# Supplementary Note: Side-Chain Replacements in a Nanobody Facing a gp18 Domain-Containing Protein

## Sequences and site

The target was a protein from Bacillota annotated as cyanophage baseplate Pam3 plug gp18 domain-containing; the chain used may be one domain of it. The binder was a nanobody of 112 residues. Both chains are numbered sequentially as shown.

Target sequence: MFIIPLTTSPNQKFTSTIPVDGKKIKFNFFLRFNTEAKYWVLDIFDSKNDSLIVSVNLVCGSNLLEQYSYLNIGSAYILKVDATLAGDKPNEYNLGTDFLLLWGDTL

Starting nanobody: EVQLVESGGGLVQAGGSLRLSCVASGIDIADNRNAWYRQPPGNERDWVATIILDFTREADSVKGRFTVSRDNAKNTLYLQMNSLEPEDTATYYCWDDVEDIWGQGTLVTVSS

This is the structural model for those sequences.
């Protein structure tokens, strides 16, 4: 399992090489904050910048990649640093601090 | 049986230090989200610190004074508490995310 460091910059592009299923996979990420609906959205691209998954809402609970297991790109979760904190969605100020993005092996 | 058992609490003077331990049995807590919470007398349970993998975060009220750590080989979560203040007086609980279980708590009393 691997923690992906995030910031609150509202339109971020970044690359991360993540250990998945015993190998390292290079992803290109686009992370944006929807100011109208007040949530973060993640787009996931492969190393060639072809889209893998678009418009993943960053919310706590189940595996964000649950319906994409066929891609063999792992699993992902939003976890609260304080599990008793109210709310299951990071806002524009607390992503990467109160809410962490974790990436694990394919389920 | 799955359980978490805290120890190391007691009476300590302000400015002193304590190290709390939380021994897990029946589960492996390695790399899990584990946390310390505290409940001051007559108050709600407050978050103190969290460890996930090697990432740690302490609450702002204890940052620089308290440190969370884990020894995966001993299946034990720790809280090192330094520069203790009377406001740190509380029952301290450890928690494991995977099993969603709490320990029974260990009382820390900080006298002035």

Nothing here was tested at the bench: the structures, the contacts and every effect on binding come from a model's predictions.

In the starting model, the nanobody faced the target's first residues, a strand and loop running from Leu79 to Thr84, and a second stretch around Thr97 and Leu100. In CDR1, Arg33 lay against target Leu79 and hydrogen-bonded to the backbone of Lys80. The framework residues Tyr37 and Trp47 covered the target's loop, with Tyr37 on Asp82, Ala83 and Thr84 and Trp47 on Val81 and Asp82. In CDR2, Thr50 hydrogen-bonded to the backbone of Val81, Ile52 touched Ile3, Leu53 covered Met1, Phe2 and Ile3, Phe55 sat on Ile3 and Leu100, and Arg57 reached Val81 and the backbone of Thr97. Trp95 of CDR3 rested on Ala83. In each round, one replacement was made in the baseline, meaning the best design so far.

## The far end of CDR2 and the target's first residues

Round 1 made the replacement p.Arg57Lys in CDR2. It ranked better than the starting design and became the baseline. The arginine had packed against target Val81 and hydrogen-bonded to the backbone of Thr97. The lysine kept both contacts and added a salt bridge with the target's Asp98, while the binder's Phe55 also came to rest on Val81. The new pairing of opposite charges probably contributed to the gain.

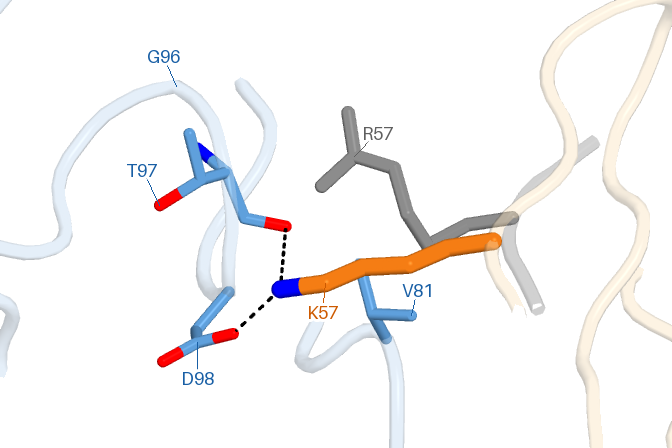
Close-up of p.Arg57Lys, with the old side chain in gray, the new one in orange and target residues Val81, Gly96, Thr97 and Asp98 in blue. Throughout, dashed lines are the polar contacts of just the one model drawn; the text counts only contacts that most of the models share.

Round 2 tested p.Leu53Lys, also in CDR2. It ranked far worse, and the baseline was kept. The leucine had lain on target residues Met1, Phe2 and Ile3; with lysine, the model no longer gave a reliable placement of the nanobody, so no new contacts can be read. A charged side chain was likely a poor substitute for leucine among these three hydrophobic neighbors.

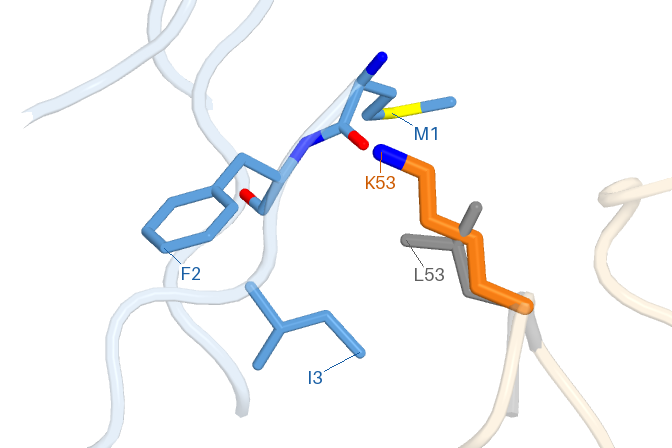
Close-up of p.Leu53Lys, the variant laid onto the earlier pose, near target residues Met1, Phe2 and Ile3.

## CDR1 beside Leu79 and Lys80

Round 3 turned to CDR1 with p.Arg33Gln. The replacement was predicted to destabilize the complex strongly and was not carried forward. The arginine had hydrogen-bonded to the backbone of target Lys80. Glutamine kept that bond and gained another to the backbone of Val81, although the binder's Lys57 lost its bond to the backbone of Thr97. Hydrogen bonds at position 33 therefore do not explain the drop; loss of the positive charge may have mattered.

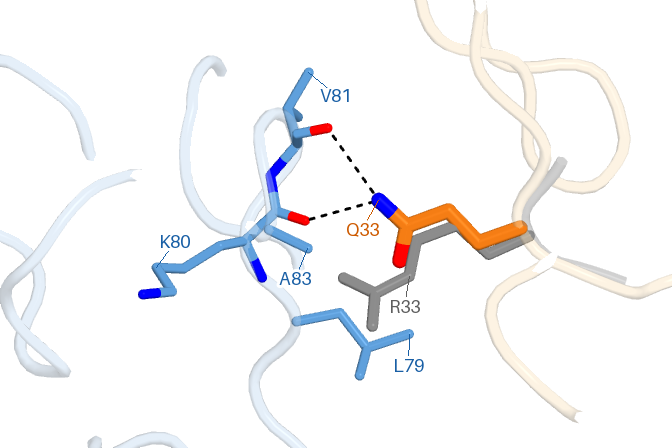
Close-up of p.Arg33Gln, with target residues Leu79, Lys80, Val81 and Ala83.

Round 4 placed an acid at the same position, p.Arg33Glu. This variant ranked worse, and the baseline stood. The nanobody adopted a different pose, in which Glu33 left Lys80 and met target Ser47, packing on it and hydrogen-bonding to both its side chain and its backbone. The glutamate also sat near the target's Asp46, and repulsion between these two negative charges is a plausible part of the penalty.

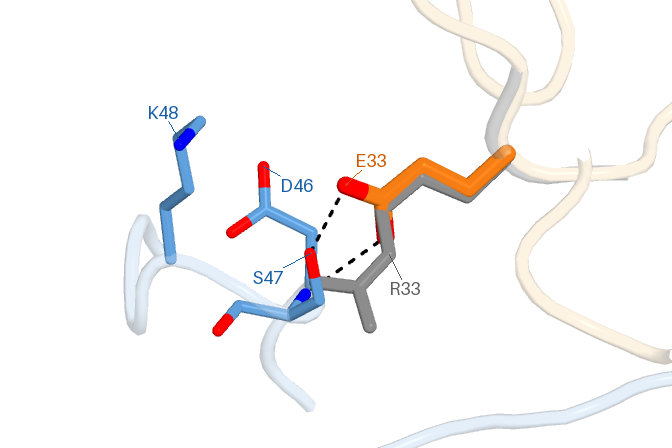
Close-up of p.Arg33Glu, the old binder laid onto the new pose, with target residues Asp46, Ser47 and Lys48.

## CDR2 against Val81 and the strands

Round 5 examined p.Thr50Ile, at the start of CDR2. It ranked far worse and was set aside. The threonine had packed on target Val81 and hydrogen-bonded to its backbone. The isoleucine variant had no dependable pose. Isoleucine is bulkier than threonine, and the added size may not have been tolerated here.

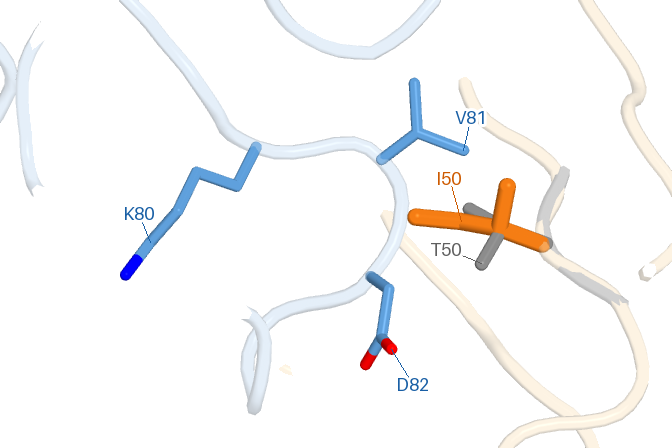
Close-up of p.Thr50Ile, the variant laid onto the earlier pose, near target residues Lys80, Val81 and Asp82.

Round 6 brought p.Ile52Ser. A strong destabilization was predicted, and the baseline did not change. Ile52 had made only light contact with target residues Ile3, Leu100 and Leu102, yet the serine variant could not be placed with confidence. Serine is smaller and more polar, which probably suits this hydrophobic surface less well.

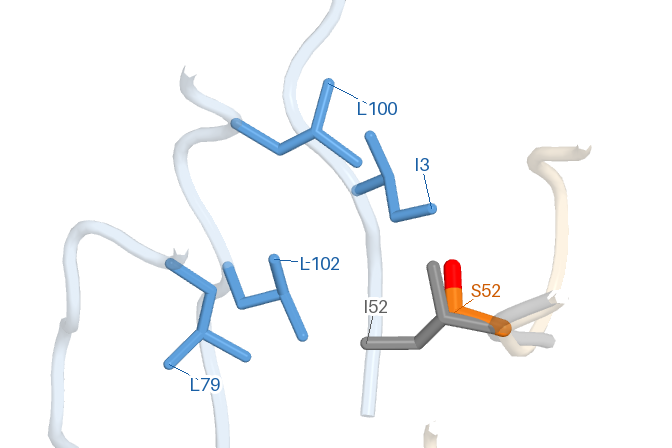
Close-up of p.Ile52Ser, the variant laid onto the earlier pose, near target residues Ile3, Leu79, Leu100 and Leu102.

## CDR3, with CDR1 alongside

Round 7 moved to CDR3 with p.Glu99Thr. It ranked level with the baseline, which was retained. Neither the glutamate nor the threonine held a lasting contact with the target, so a neutral result is what one would expect from a side chain outside the interface.

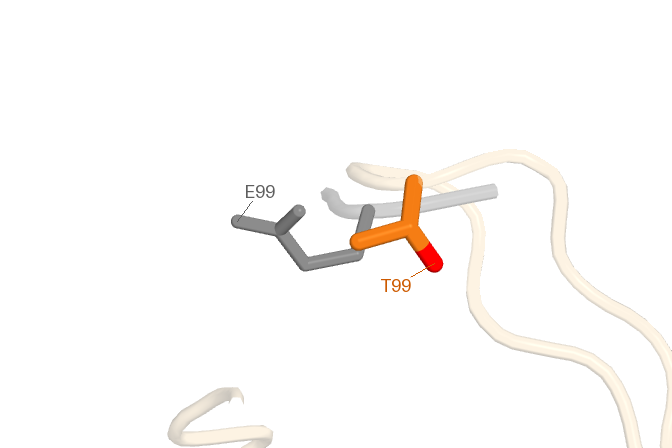
Close-up of p.Glu99Thr, with no target residue close enough to be drawn.

Round 8 returned to CDR1 with p.Arg33Trp. The variant ranked far below the baseline and was dropped. Arginine's hydrogen bond to the backbone of target Lys80 had no readable successor, because the model was unsure where the nanobody sat. Like glutamine and glutamate, tryptophan lacks arginine's positive charge, which may be the shared weakness.

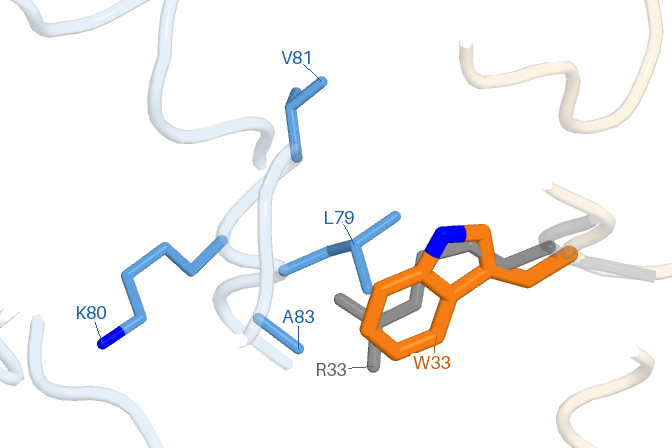
Close-up of p.Arg33Trp, with target residues Leu79, Lys80, Val81 and Ala83.

Round 9 concerned p.Trp95Val in CDR3. It was predicted to destabilize the complex by a wide margin, leaving the baseline in place. The tryptophan had packed on the target's Ala83, whereas the valine variant yielded no trustworthy pose. Valine offers a much smaller hydrophobic surface, and this is the likeliest reason for the loss.

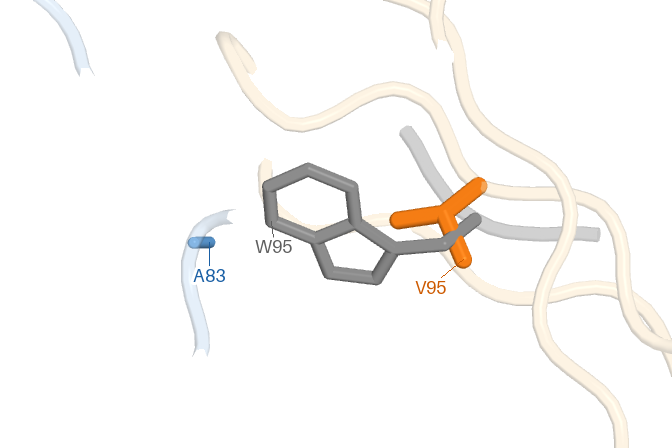
Close-up of p.Trp95Val, near target residue Ala83.

## Position 52 and its CDR2 neighbors

Round 10 came back to CDR2 with p.Ile52Phe. It ranked far better and became the new baseline. The isoleucine had only grazed Ile3, Leu100 and Leu102; the phenylalanine packed on target residues Tyr77 and Leu79. The nanobody shifted as a whole. Arg33 regained packing on Leu79, Trp47 gained a hydrogen bond to the backbone of Val81, and Leu53 moved onto Tyr77 while giving up Phe2 and Ile3. Thr50 no longer packed on Val81. The larger aromatic ring probably made fuller use of the hydrophobic strand surface.

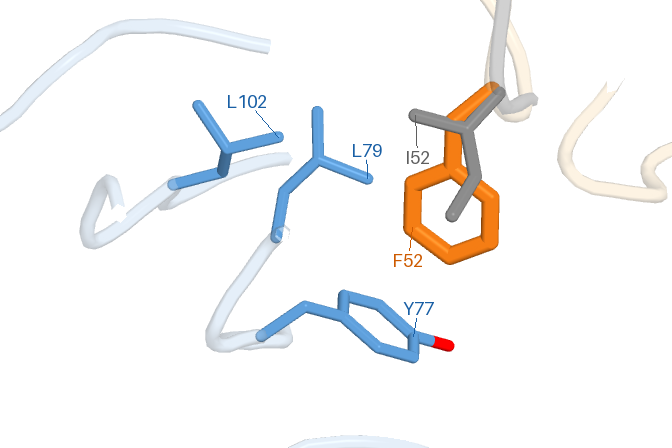
Close-up of p.Ile52Phe, the old binder laid onto the new pose, with target residues Tyr77, Leu79 and Leu102.

Round 11 tried p.Phe52Leu on this new baseline. It ranked far worse and was not adopted. The phenylalanine's packing on Tyr77 and Leu79 gave way to slight contact with Met1, Leu79 and Leu102, and Thr50's new packing on Leu79 did not make up for it. Leucine is hydrophobic too, so the missing aromatic bulk is the more likely cause.

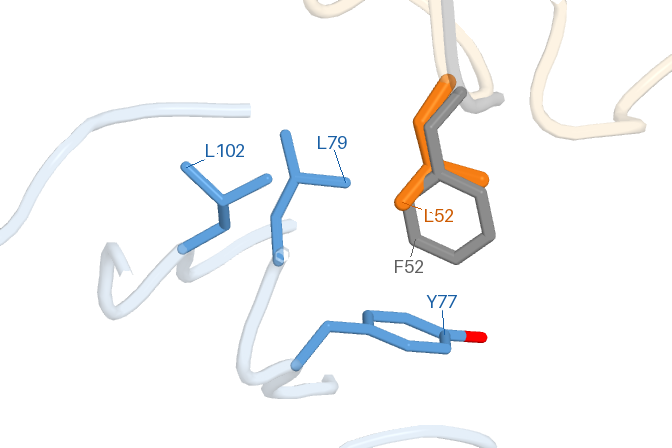
Close-up of p.Phe52Leu, with target residues Tyr77, Leu79 and Leu102.

Round 12 put tyrosine at the same position, p.Phe52Tyr. This replacement was also predicted to be strongly destabilizing, and the baseline held. Tyrosine still packed on Tyr77 and Leu79; the one listed loss was Lys57's packing on Val81. So small a change in contacts hardly accounts for the result, though the added polar hydroxyl may have been unwelcome in a hydrophobic setting.

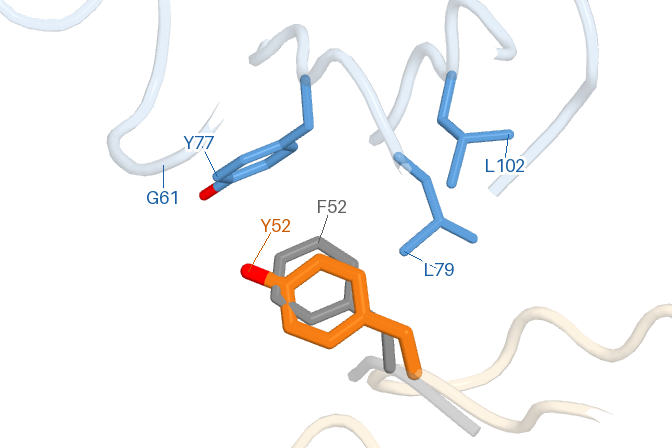
Close-up of p.Phe52Tyr, with target residues Gly61, Tyr77, Leu79 and Leu102.

Round 13 examined p.Thr50Glu. The outcome was a far worse rank, with no change of baseline. The threonine's hydrogen bond to the backbone of target Val81 could not be traced in the variant, whose pose was unreliable. Glutamate is both larger than threonine and charged, and its size fits the pattern seen with isoleucine.

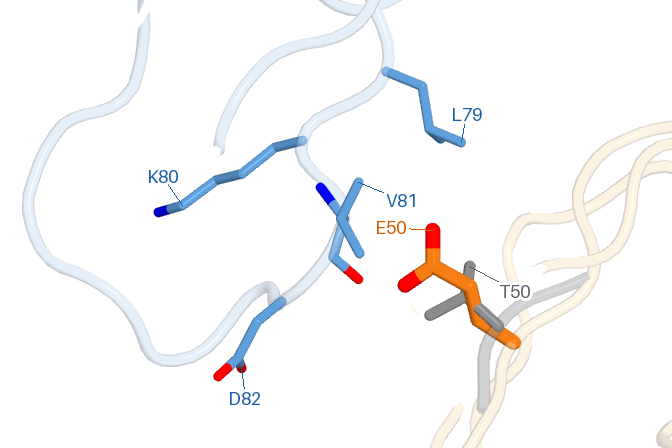
Close-up of p.Thr50Glu, the variant laid onto the earlier pose, near target residues Leu79, Lys80, Val81 and Asp82.

Round 14 tested p.Phe55Ser. It ranked far worse and was rejected. The phenylalanine had covered target residues Ile3, Leu79, Leu100 and Leu102. With serine, the model found no pose it could support, presumably because a small polar side chain cannot replace that hydrophobic coverage.

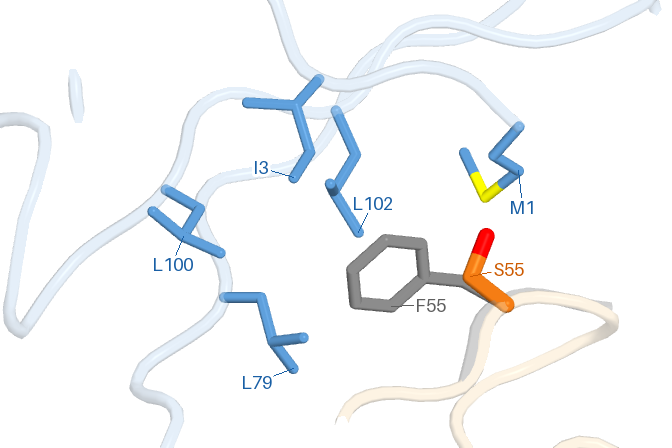
Close-up of p.Phe55Ser, the variant laid onto the earlier pose, near target residues Met1, Ile3, Leu79, Leu100 and Leu102.

Round 15 kept position 55 hydrophobic with p.Phe55Leu. The variant ranked worse, and the baseline remained. Leucine still packed on Ile3 and Leu102 and added Met1, but it lost Leu79 and Leu100; Phe52 meanwhile gained Leu102. Leucine's smaller, non-aromatic side chain probably covered this patch less well.

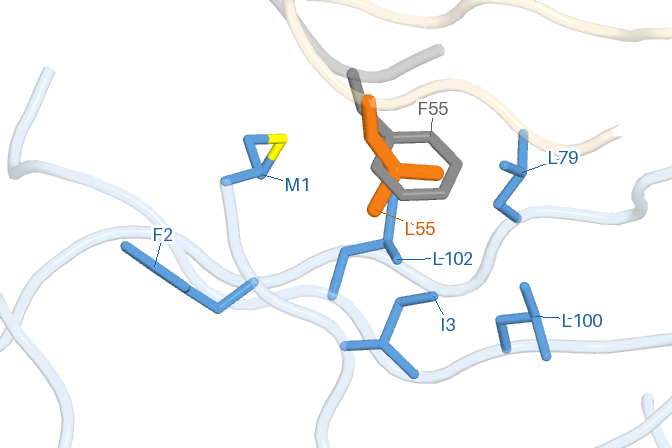
Close-up of p.Phe55Leu, with target residues Met1, Phe2, Ile3, Leu79, Leu100 and Leu102.

## Position 53 and the surrounding loops

Round 16 repeated p.Leu53Lys, now with Phe52 in place. It was predicted to stabilize the complex and became the baseline. Leucine and lysine both packed on target residues Met1 and Tyr77, and Lys57 lost its packing on Val81, so the contacts do not show where the gain came from. The same replacement had failed in round 2, when position 53 faced Met1, Phe2 and Ile3. Its effect evidently depended on the surroundings, and the shifted pose may have suited lysine's long chain better.

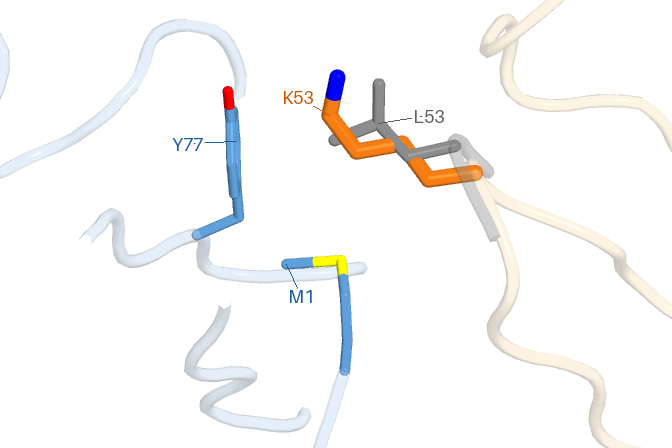
Close-up of p.Leu53Lys, with target residues Met1 and Tyr77.

Round 17 made the CDR3 replacement p.Asp100Asn. It was predicted to leave stability about the same, and the baseline was kept. Neither side chain had a steady partner on the target, which fits the lack of response to removing a charge.

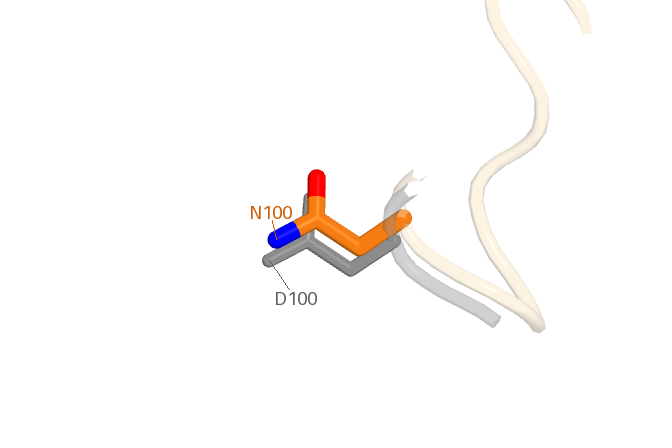
Close-up of p.Asp100Asn, with no target residue close enough to be drawn.

Round 18 tested p.Thr50Tyr. It ranked far worse and went no further. Threonine's hydrogen bond to the backbone of Val81 was again lost from view, as the variant had no confident placement. Tyrosine carries a hydroxyl, as threonine does, so its greater bulk is the likelier problem.

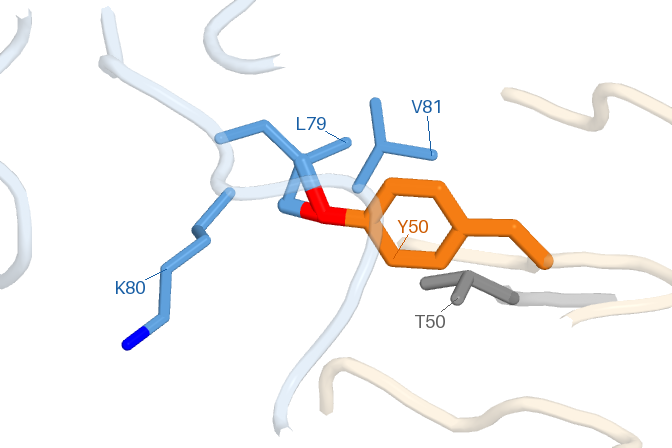
Close-up of p.Thr50Tyr, with target residues Leu79, Lys80 and Val81.

Round 19 altered CDR1 with p.Ala30Glu. It ranked on a par with the baseline, which was not replaced. Alanine and glutamate alike lacked a stable contact with the target, so the added negative charge probably had little to act on.

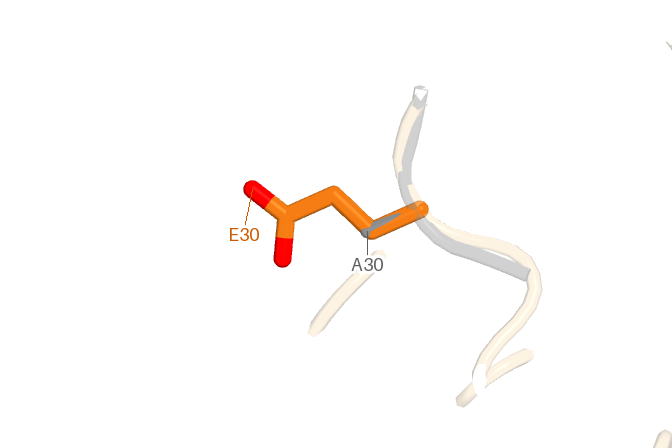
Close-up of p.Ala30Glu, with no target residue close enough to be drawn.

## The resulting design and what the site favors

The best design overall was the baseline set in round 16. It combined p.Arg57Lys, p.Ile52Phe and p.Leu53Lys, and it ranked far better than the starting nanobody.

Best design: EVQLVESGGGLVQAGGSLRLSCVASGIDIADNRNAWYRQPPGNERDWVATIFKDFTKEADSVKGRFTVSRDNAKNTLYLQMNSLEPEDTATYYCWDDVEDIWGQGTLVTVSS

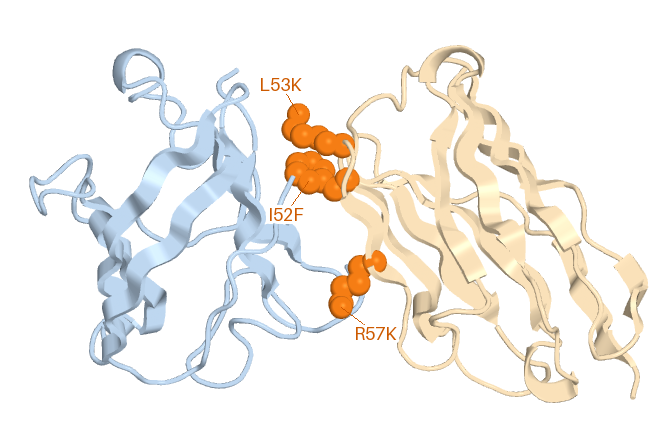
The whole complex, with the target in pale blue, the binder in pale orange and the side chains that differ from the start as orange spheres.

The predictions favor a binder that lays aromatic side chains over the target's hydrophobic strands. Phenylalanine at position 52, on Met1, Tyr77 and Leu79, gave the largest gain; isoleucine, leucine, serine and tyrosine were all predicted to be inferior there. Phenylalanine at position 55, on Ile3, Leu79, Leu100 and Leu102, was also preferred, with leucine costing less than serine. Trp95 on Ala83 should stay large, although valine was its only tested alternative.

Beside these, position 50 calls for a small side chain that can hydrogen-bond to the backbone of Val81. Threonine met that need, while isoleucine, glutamate and tyrosine did not. Position 33 favors arginine, next to Leu79 and the backbone of Lys80; none of its uncharged or acidic substitutes held up. Tyr37 and Trp47 keep extensive contacts with the Val81 to Thr84 loop, but neither was varied, so their importance is only inferred.

Lysine was favored over arginine at position 57. The explanation is tentative, because the salt bridge with Asp98 seen in round 1 is absent from the best design's contacts, where Lys57 packs on Leu100. Lysine at position 53 is advisable only with Phe52 present, since it failed beside Ile52. Positions 30, 99 and 100 appear tolerant of the changes tried and offer little leverage on binding. The main things to avoid are bulk at position 50, loss of the positive charge at position 33, and small or polar replacements for the aromatic residues at 52 and 55.